Biochemist: A tryptophan juts from a helix of our target, the tail assembly chaperone from Rhodobacterales, and a nanobody loop rests against it.

The target sequence: MTKFILADTPRYWWPVVVNMPDTDNPGQFAERTFKVLFEPRDQDAEAAERACVLAILDVEEQLKEDRMSLAAVIKDWDEIVDTDKTPVPFNAAKVDQMLRQPWARVAVWTAYHESMAGGAHLGN

The starting nanobody: EVQLVESGGGQVETGGSLRLSCQASGSTFRIYEMAWFRQRPGKEREFVATIFPVTGFPTYGSSVKGRFTISRDNAKSTVYLQMNSLKPEDTAVYYCYADSNFGISWGQGTQVTVSS

Predicted complex (target, then binder):
Amino acid sequence: MTKFILADTPRYWWPVVVNMPDTDNPGQFAERTFKVLFEPRDQDAEAAERACVLAILDVEEQLKEDRMSLAAVIKDWDEIVDTDKTPVPFNAAKVDQMLRQPWARVAVWTAYHESMAGGAHLGN
Amino acid sequence: EVQLVESGGGQVETGGSLRLSCQASGSTFRIYEMAWFRQRPGKEREFVATIFPVTGFPTYGSSVKGRFTISRDNAKSTVYLQMNSLKPEDTAVYYCYADSNFGISWGQGTQVTVSS
């Protein structure tokens, strides 16, 4: 059995599930998946970061800061391809490009929070 | 599109309590965050509390921490703001906010007035 390691800045791979309109089935959503290597902020830093972003009044500036806040905890990715089905390399410009898509941004935020909650499920 | 409707505002004495509700409709299964903001007289809109409906994690502004509680009822697509130990400086229009696959949505606001 592997021992628990107390790390200052743990890193772990986590699946991201994107729900977006299904071009093959009108009116339905399809799941698309990829993986992200997260390095999370602690809970106090997370709360402070979120409060700061939400205090921004201009929507465009708020969304820019939201993308930057999320990008800061993303250290790598896998299973993202372009239209030629070529793997998209991980870099800051490509991360920002991905996060400009609302369903991708929301999916990565959801995955990030789920990874820190230990997979807890909300009752529906 | 997500539509937001606030309710539960009103007038209350210092030290009293109120519970605000915000019900979301439309494409609600794609909402990842809901929040409360307020605009006090003569001031800019400010953050009060937020919750991630999927995980239930709340975050509070410093001026309300310990006095206000945000919660959700995912079956009704509704978030609540329980406001306890109210002070005159809590007087404001309170706005609901949602961030979703379709971007940011705001409610129309509900007035809260705390008298001394």
């Amino acid at each position: 059995m592997t021992k628990f390691i107390l790390a200052d800045t743990p890193r772990y791979w986590w699946p991201v599930v994107v729900n977006m309109p299904d071009t093959d089935n009108p009116g339905q959503f399809a799941e698309r998946t990829f993986k992200v290597l997260f390095e999370p902020r602690d809970q106090d830093a997370e709360a402070a970061e979120r409060a700061c972003v939400l205090a921004i009044l201009d929507v465009e500036e708020q969304l820019k800061e939201d993308r930057m806040s999320l990008a800061a905890v993303i250290k790598d990715w896998d299973e993202i391809v372009d239209t030629d089905k070529t793997p998209v390399p991980f870099n800051a410009a490509k991360v920002d490009q991905m996060l400009r898509q609302p369903w991708a941004r929301v999916a990565v935020w959801t995955a990030y929070h789920e990874s820190m909650a230990g997979g807890a499920h909300l009752g529906n | 599109e997500v539509q937001l409707v606030e309710s539960g505002g009103g007038q209350v004495e210092t030290g009293g309590s109120l519970r605000l509700s915000c019900q979301a409709s439309g494409s609600t299964f794609r909402i990842y965050e809901m929040a409360w903001f307020r605009q006090r007289p003569g001031k800019e809109r400010e953050f009060v509390a937020t919750i991630f409906p999927v995980t239930g994690f709340p975050t509070y502004g410093s001026s309300v921490k310990g006095r206000f509680t945000i919660s959700r009822d995912n079956a009704k697509s509704t978030v609540y703001l329980q406001m306890n130990s109210l002070k005159p400086e809590d007087t404001a229009v309170y706005y609901c906010y949602a961030d979703s696959n379709f971007g940011i949505s705001w409610g129309q606001g509900t007035q809260v007035t705390v008298s001394s």

Numbering runs sequentially along each chain, without an antibody scheme. What evidence do we have?

Structural biologist: Structures and outcomes alike are computed, with no affinity measurements behind them. Each variant is built on the incumbent, the best design so far, and compared with it.

Biochemist: How does E33G+V54G+S100T alter the way the binder recognises the target?

Structural biologist: Predicted recognition worsens greatly, and no reliable binding mode emerges. The glycines remove binder E33's salt bridge to target R50 and binder V54's packing against target T110 and E114. Either loss could matter.

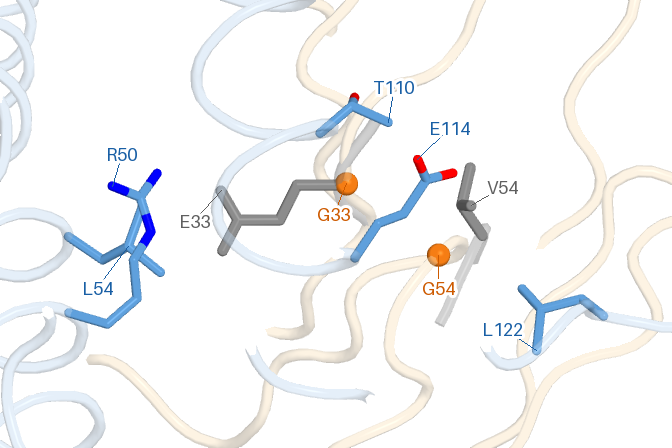
V54G and E33G on the earlier pose near target R50, T110 and E114, with old side chains gray, new ones orange and target residues blue. Here and below, any dashes link polar atoms that lie close in one sampled model; the text counts only contacts that most of the models share.

Biochemist: Will the target be bound less tightly after P53Y?

Structural biologist: No, about equally tightly in the prediction, so the incumbent stays. This CDR2 proline only grazes target L122, and tyrosine finds no lasting partner.

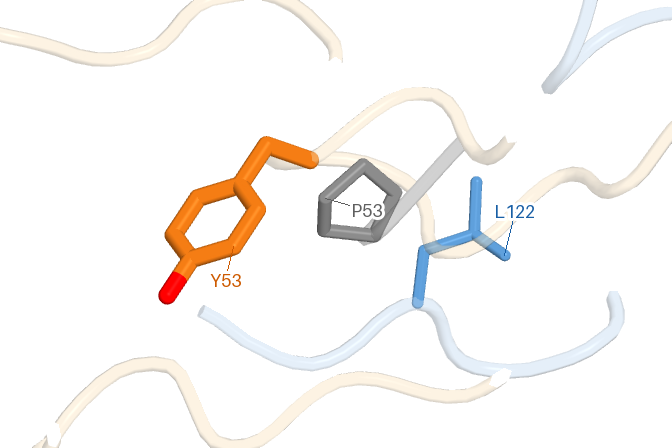
P53Y with target L122.

Biochemist: Would the Y32W variant bind less well than the incumbent?

Structural biologist: No, it is predicted to bind better, and becomes the incumbent. The CDR1 tyrosine lies against target V106 and W109, whereas tryptophan makes no consistent contact. However, the binder shifts, bringing its F102 onto target F29, so the benefit may be indirect.

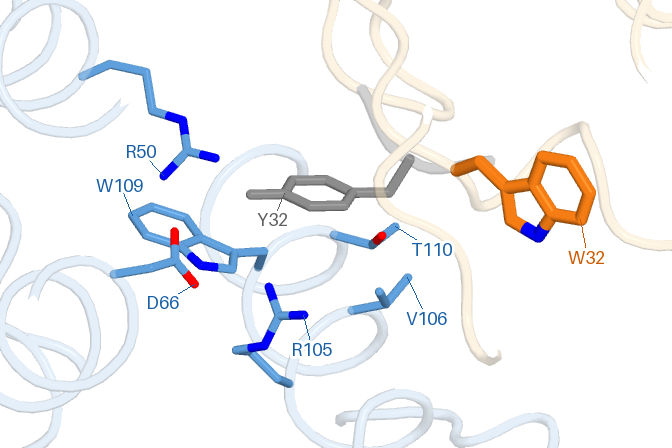
Y32W with target R50, V106 and W109.

Biochemist: Does I31F+T59D+Y97W still hold onto the target as well as before?

Structural biologist: No, its predicted hold is far weaker, with no dependable placement. In the incumbent, binder I31 and T59 touch target V106 and A47 respectively, and binder Y97 hydrogen-bonds to target Q62. Bulkier rings or the new charge might disturb these contacts.

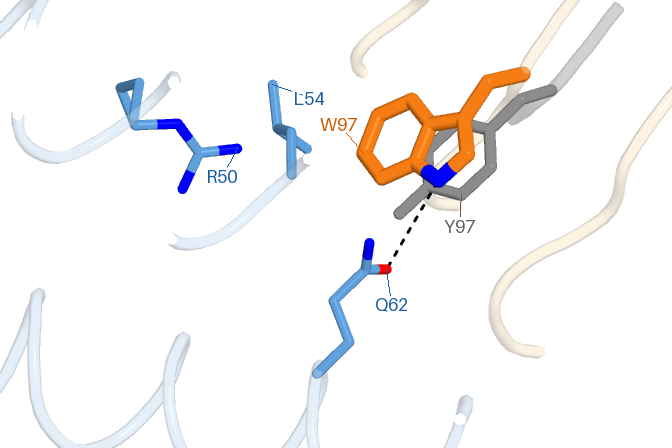
Y97W with target R50, L54 and Q62.

Biochemist: What does N101K do to recognition?

Structural biologist: Predicted recognition worsens. The CDR3 asparagine rests on that tryptophan, target W103, and with lysine the binder's position becomes uncertain. A neutral amide may suit this spot better than a long, charged side chain.

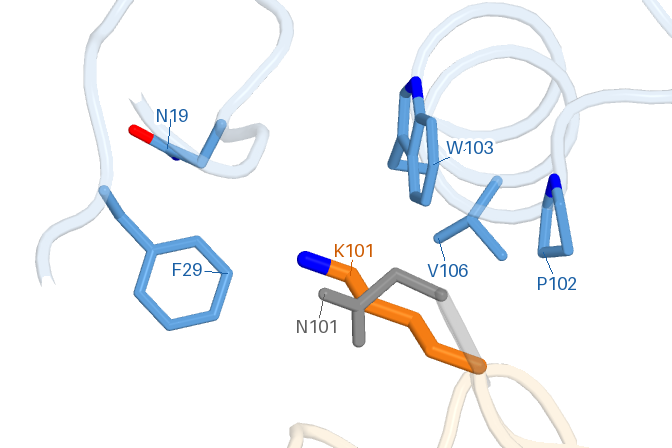
N101K with target P102, W103 and V106.

Biochemist: Is the target bound less tightly after F52L+D99N+G103L?

Structural biologist: Yes, less tightly, as modelled. Binder F52 touches target R50, W109 and H113, while leucine keeps only R50. D99N swaps a likely repulsion from target D66 for a hydrogen bond, but gives up the salt bridge to target R105. The binder also moves, losing its CDR3 contacts with target W103 and F29.

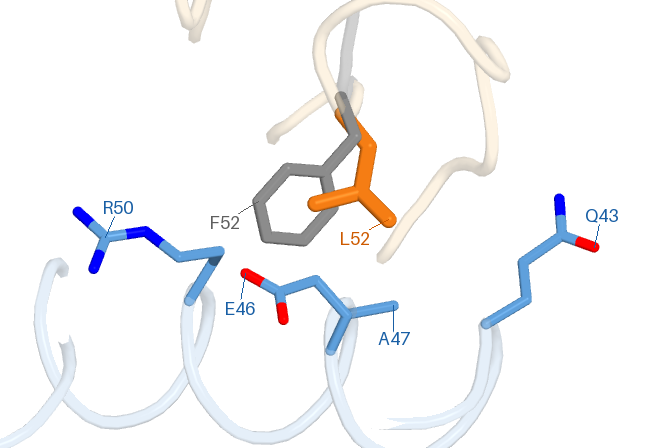
F52L near target A47 and R50, with the old binder superposed on the new pose.

Biochemist: Would F57S+G103I bind less well than the incumbent?

Structural biologist: Yes, far less well by prediction, with no convincing arrangement. Serine removes the CDR2 ring that meets target Q43, and isoleucine adds bulk where a CDR3 glycine skims target P102. This variant cannot separate the two effects.

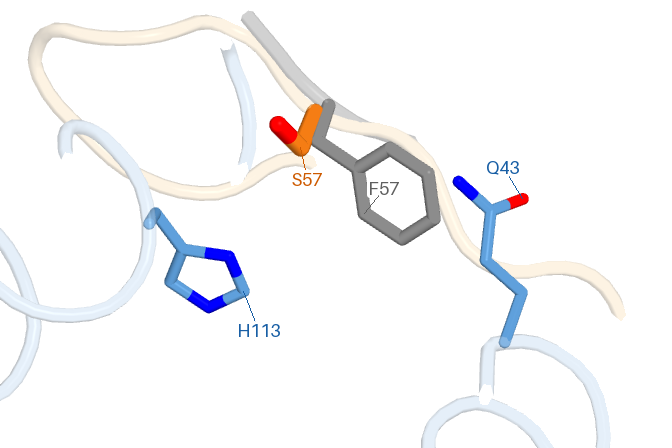
F57S with target Q43 and H113.

Biochemist: Does T50K+P53A+S100G hold on as well as before?

Structural biologist: No, the computed hold is much poorer and the geometry unresolved. Binder P53 and S100 make only glancing contacts, but binder T50 sits against target L54, a hydrophobic neighbour that plausibly disfavors lysine's charge.

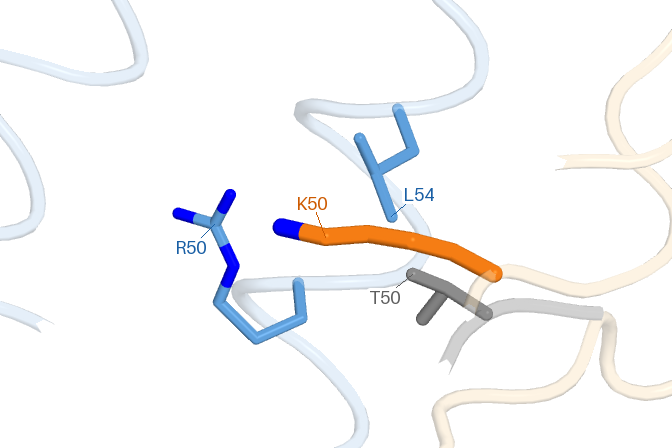
T50K with target R50 and L54.

Biochemist: How does I31H+F52Q+G103E affect recognition?

Structural biologist: Predicted recognition deteriorates sharply, leaving no trustworthy complex. More polar groups replace binder I31, on target V106, and binder F52, on target R50, W109 and H113. Lost hydrophobic packing is one possible cause.

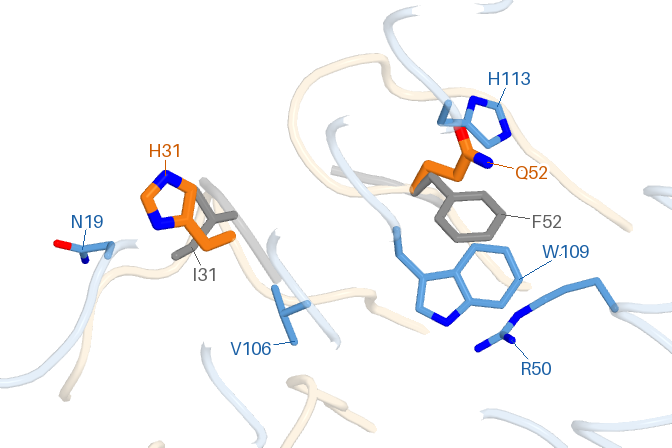
I31H and F52Q on the earlier pose, with target R50, V106, W109 and H113.

Biochemist: Will E33F+V54Q+F102L loosen binding?

Structural biologist: Yes, binding is expected to be far looser, with no clear orientation. E33F removes the charge that pairs with target R50, while the others alter side chains lying against target T110, E114 and F29. Both variants lacking binder E33 fare badly, though neither isolates it.

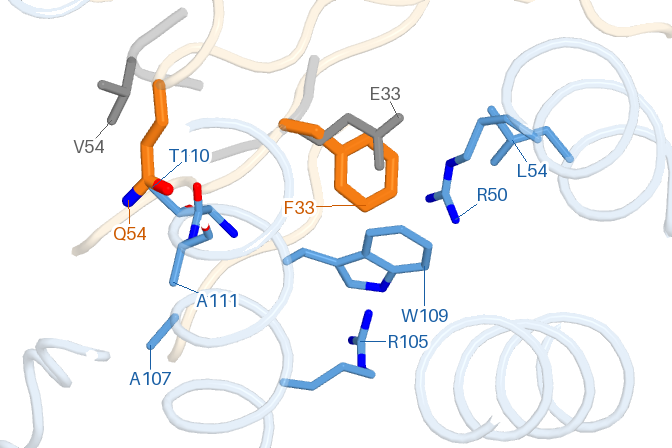
V54Q and E33F on the earlier pose, with target R50, L54 and T110.

Biochemist: Would F52L+T59I+N101Q bind less well than the incumbent?

Structural biologist: No, it is predicted to bind better, and all three replacements carry forward. Binder I59 extends threonine's contact with target A47 to R50 and A51, as suits a larger hydrophobic side chain. Binder Q101 stays on target W103 and adds a backbone-to-backbone hydrogen bond with it, while binder L52 retains only target H113. Elsewhere, binder R30 gains a salt bridge to target E114, and binder I31 and E33 settle against target T110 and R50. No single replacement can take the credit.

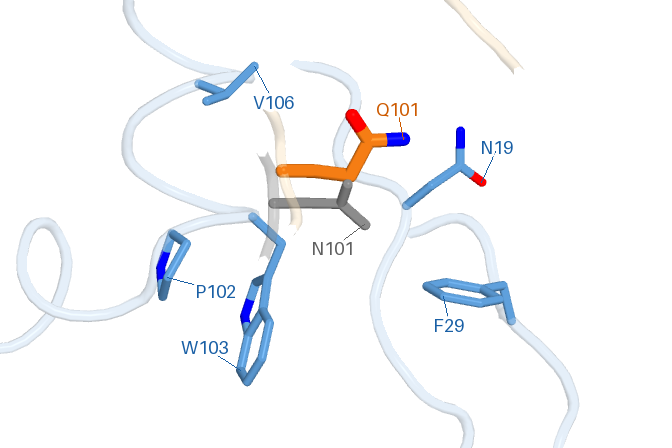
N101Q with target P102, W103 and V106.

Biochemist: Does R30G+L52R+V54Y keep that hold?

Structural biologist: No, it holds far less well in the model. The salt bridge to target E114 disappears, and tyrosine loses valine's contacts with target E114 and H121. Binder R52 lies near target R50, where repulsion is likely. The binder shifts and loses its backbone bond to target W103.

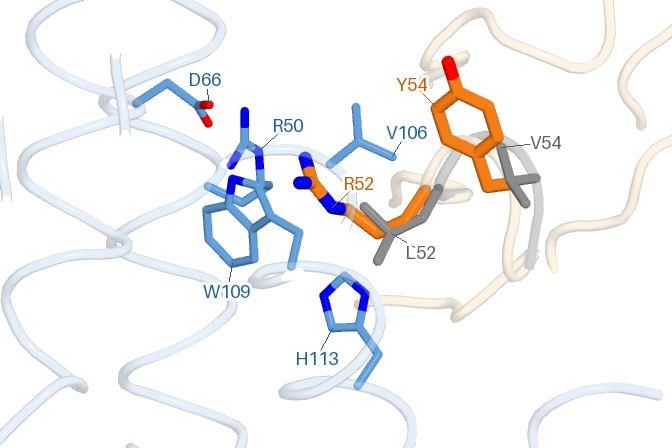
V54Y and L52R near target R50 and H113, with the old binder superposed on the new pose.

Biochemist: How does F57S+G103V change recognition?

Structural biologist: Predicted recognition is much worse, without a credible docking. Again the ring beside target Q43 goes and a branched residue replaces glycine near target P102, so the causes remain entangled.

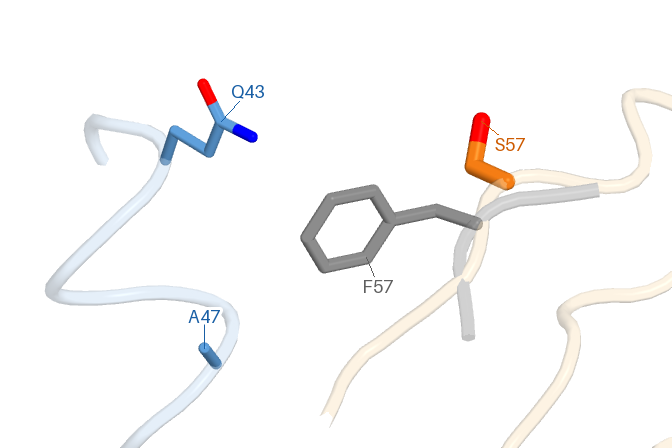
F57S with target Q43 and A47.

Biochemist: Will the target be bound less tightly after L52Y+S100H+G103N?

Structural biologist: Yes, far less tightly, as computed. Tyrosine hydrogen-bonds to target R50 and touches W109 and H113, but neither new CDR3 residue finds a stable partner. The binder repositions, gaining some contacts while losing those its R30, I31 and E33 recently acquired. The losses may outweigh the gains.

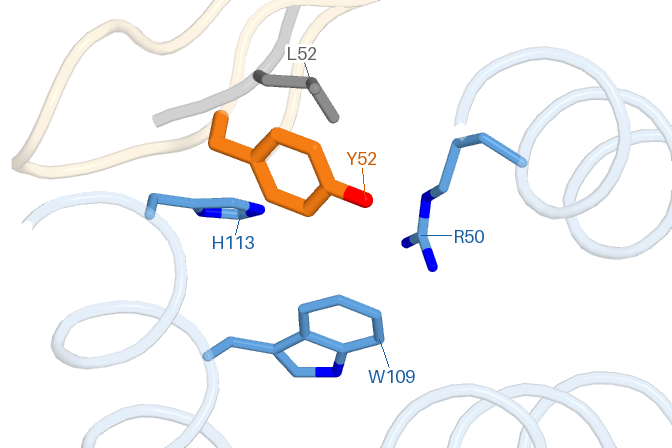
L52Y with target R50, W109 and H113.

Biochemist: Would T50N bind less well than the incumbent?

Structural biologist: Yes, predicted binding is far weaker. Asparagine loses threonine's contact with target L54, and the same CDR1 contacts go, although binder V54 gains target T110. Threonine's compact, methyl-bearing shape probably fits the leucine better than asparagine or lysine does.

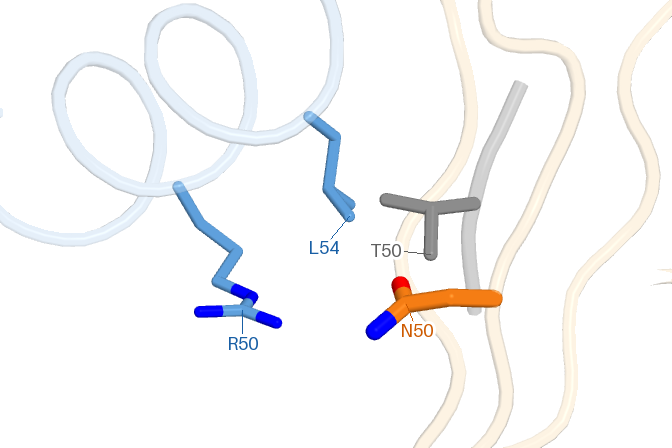
T50N with target R50 and L54.

Biochemist: Does P53V+F57S still hold onto the target as well as before?

Structural biologist: Yes, and far better in the prediction, making it the incumbent. The old residues touch target H113 and Q43, while neither new one makes a persistent contact. The binder resettles, with its W32 against target R50, its F29 against target N19, and its R30 hydrogen-bonded to the backbone of target V17. This fit apparently outweighs losing the salt bridge to target E114, the hydrogen bond to target Q62 and binder I31's contact with target T110.

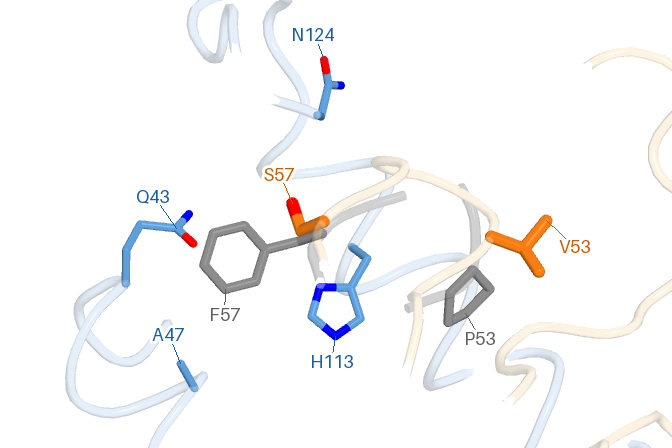
F57S and P53V with target Q43, A47 and H113.

Biochemist: Which design is best overall?

Structural biologist: That one, Y32W+F52L+P53V+F57S+T59I+N101Q. Its interface is confidently modelled, and it is predicted to bind far better than the start.

Its sequence: EVQLVESGGGQVETGGSLRLSCQASGSTFRIWEMAWFRQRPGKEREFVATILVVTGSPIYGSSVKGRFTISRDNAKSTVYLQMNSLKPEDTAVYYCYADSQFGISWGQGTQVTVSS

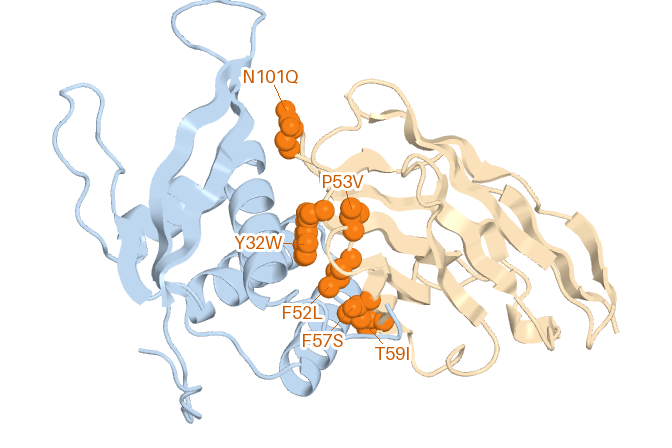
The whole final complex, with the target pale blue, the binder pale orange and side chains that differ from the start as orange spheres.

Biochemist: So what does this target want from a binder?

Structural biologist: The predictions favor hydrophobic cover for its helices. Binder F37, F47, T50 and Y97 surround target L54, binder I59 covers target A47 and A51, and binder W32 spans target R50, V106, W109 and H113. Aliphatic binder L52 and V54 meet target H113. Acidic binder E33 and D99 pair with target R50 and R105, while a neutral amide at binder 101 meets target W103 and aromatic binder F102 meets target F29.

The clearest things to avoid are asparagine at binder 50 and lysine at 101, each tested alone. More tentatively, the predictions favor keeping positive charge away from target R50 and retaining binder E33 and G103. Every variant replacing either does worse, though always alongside other replacements.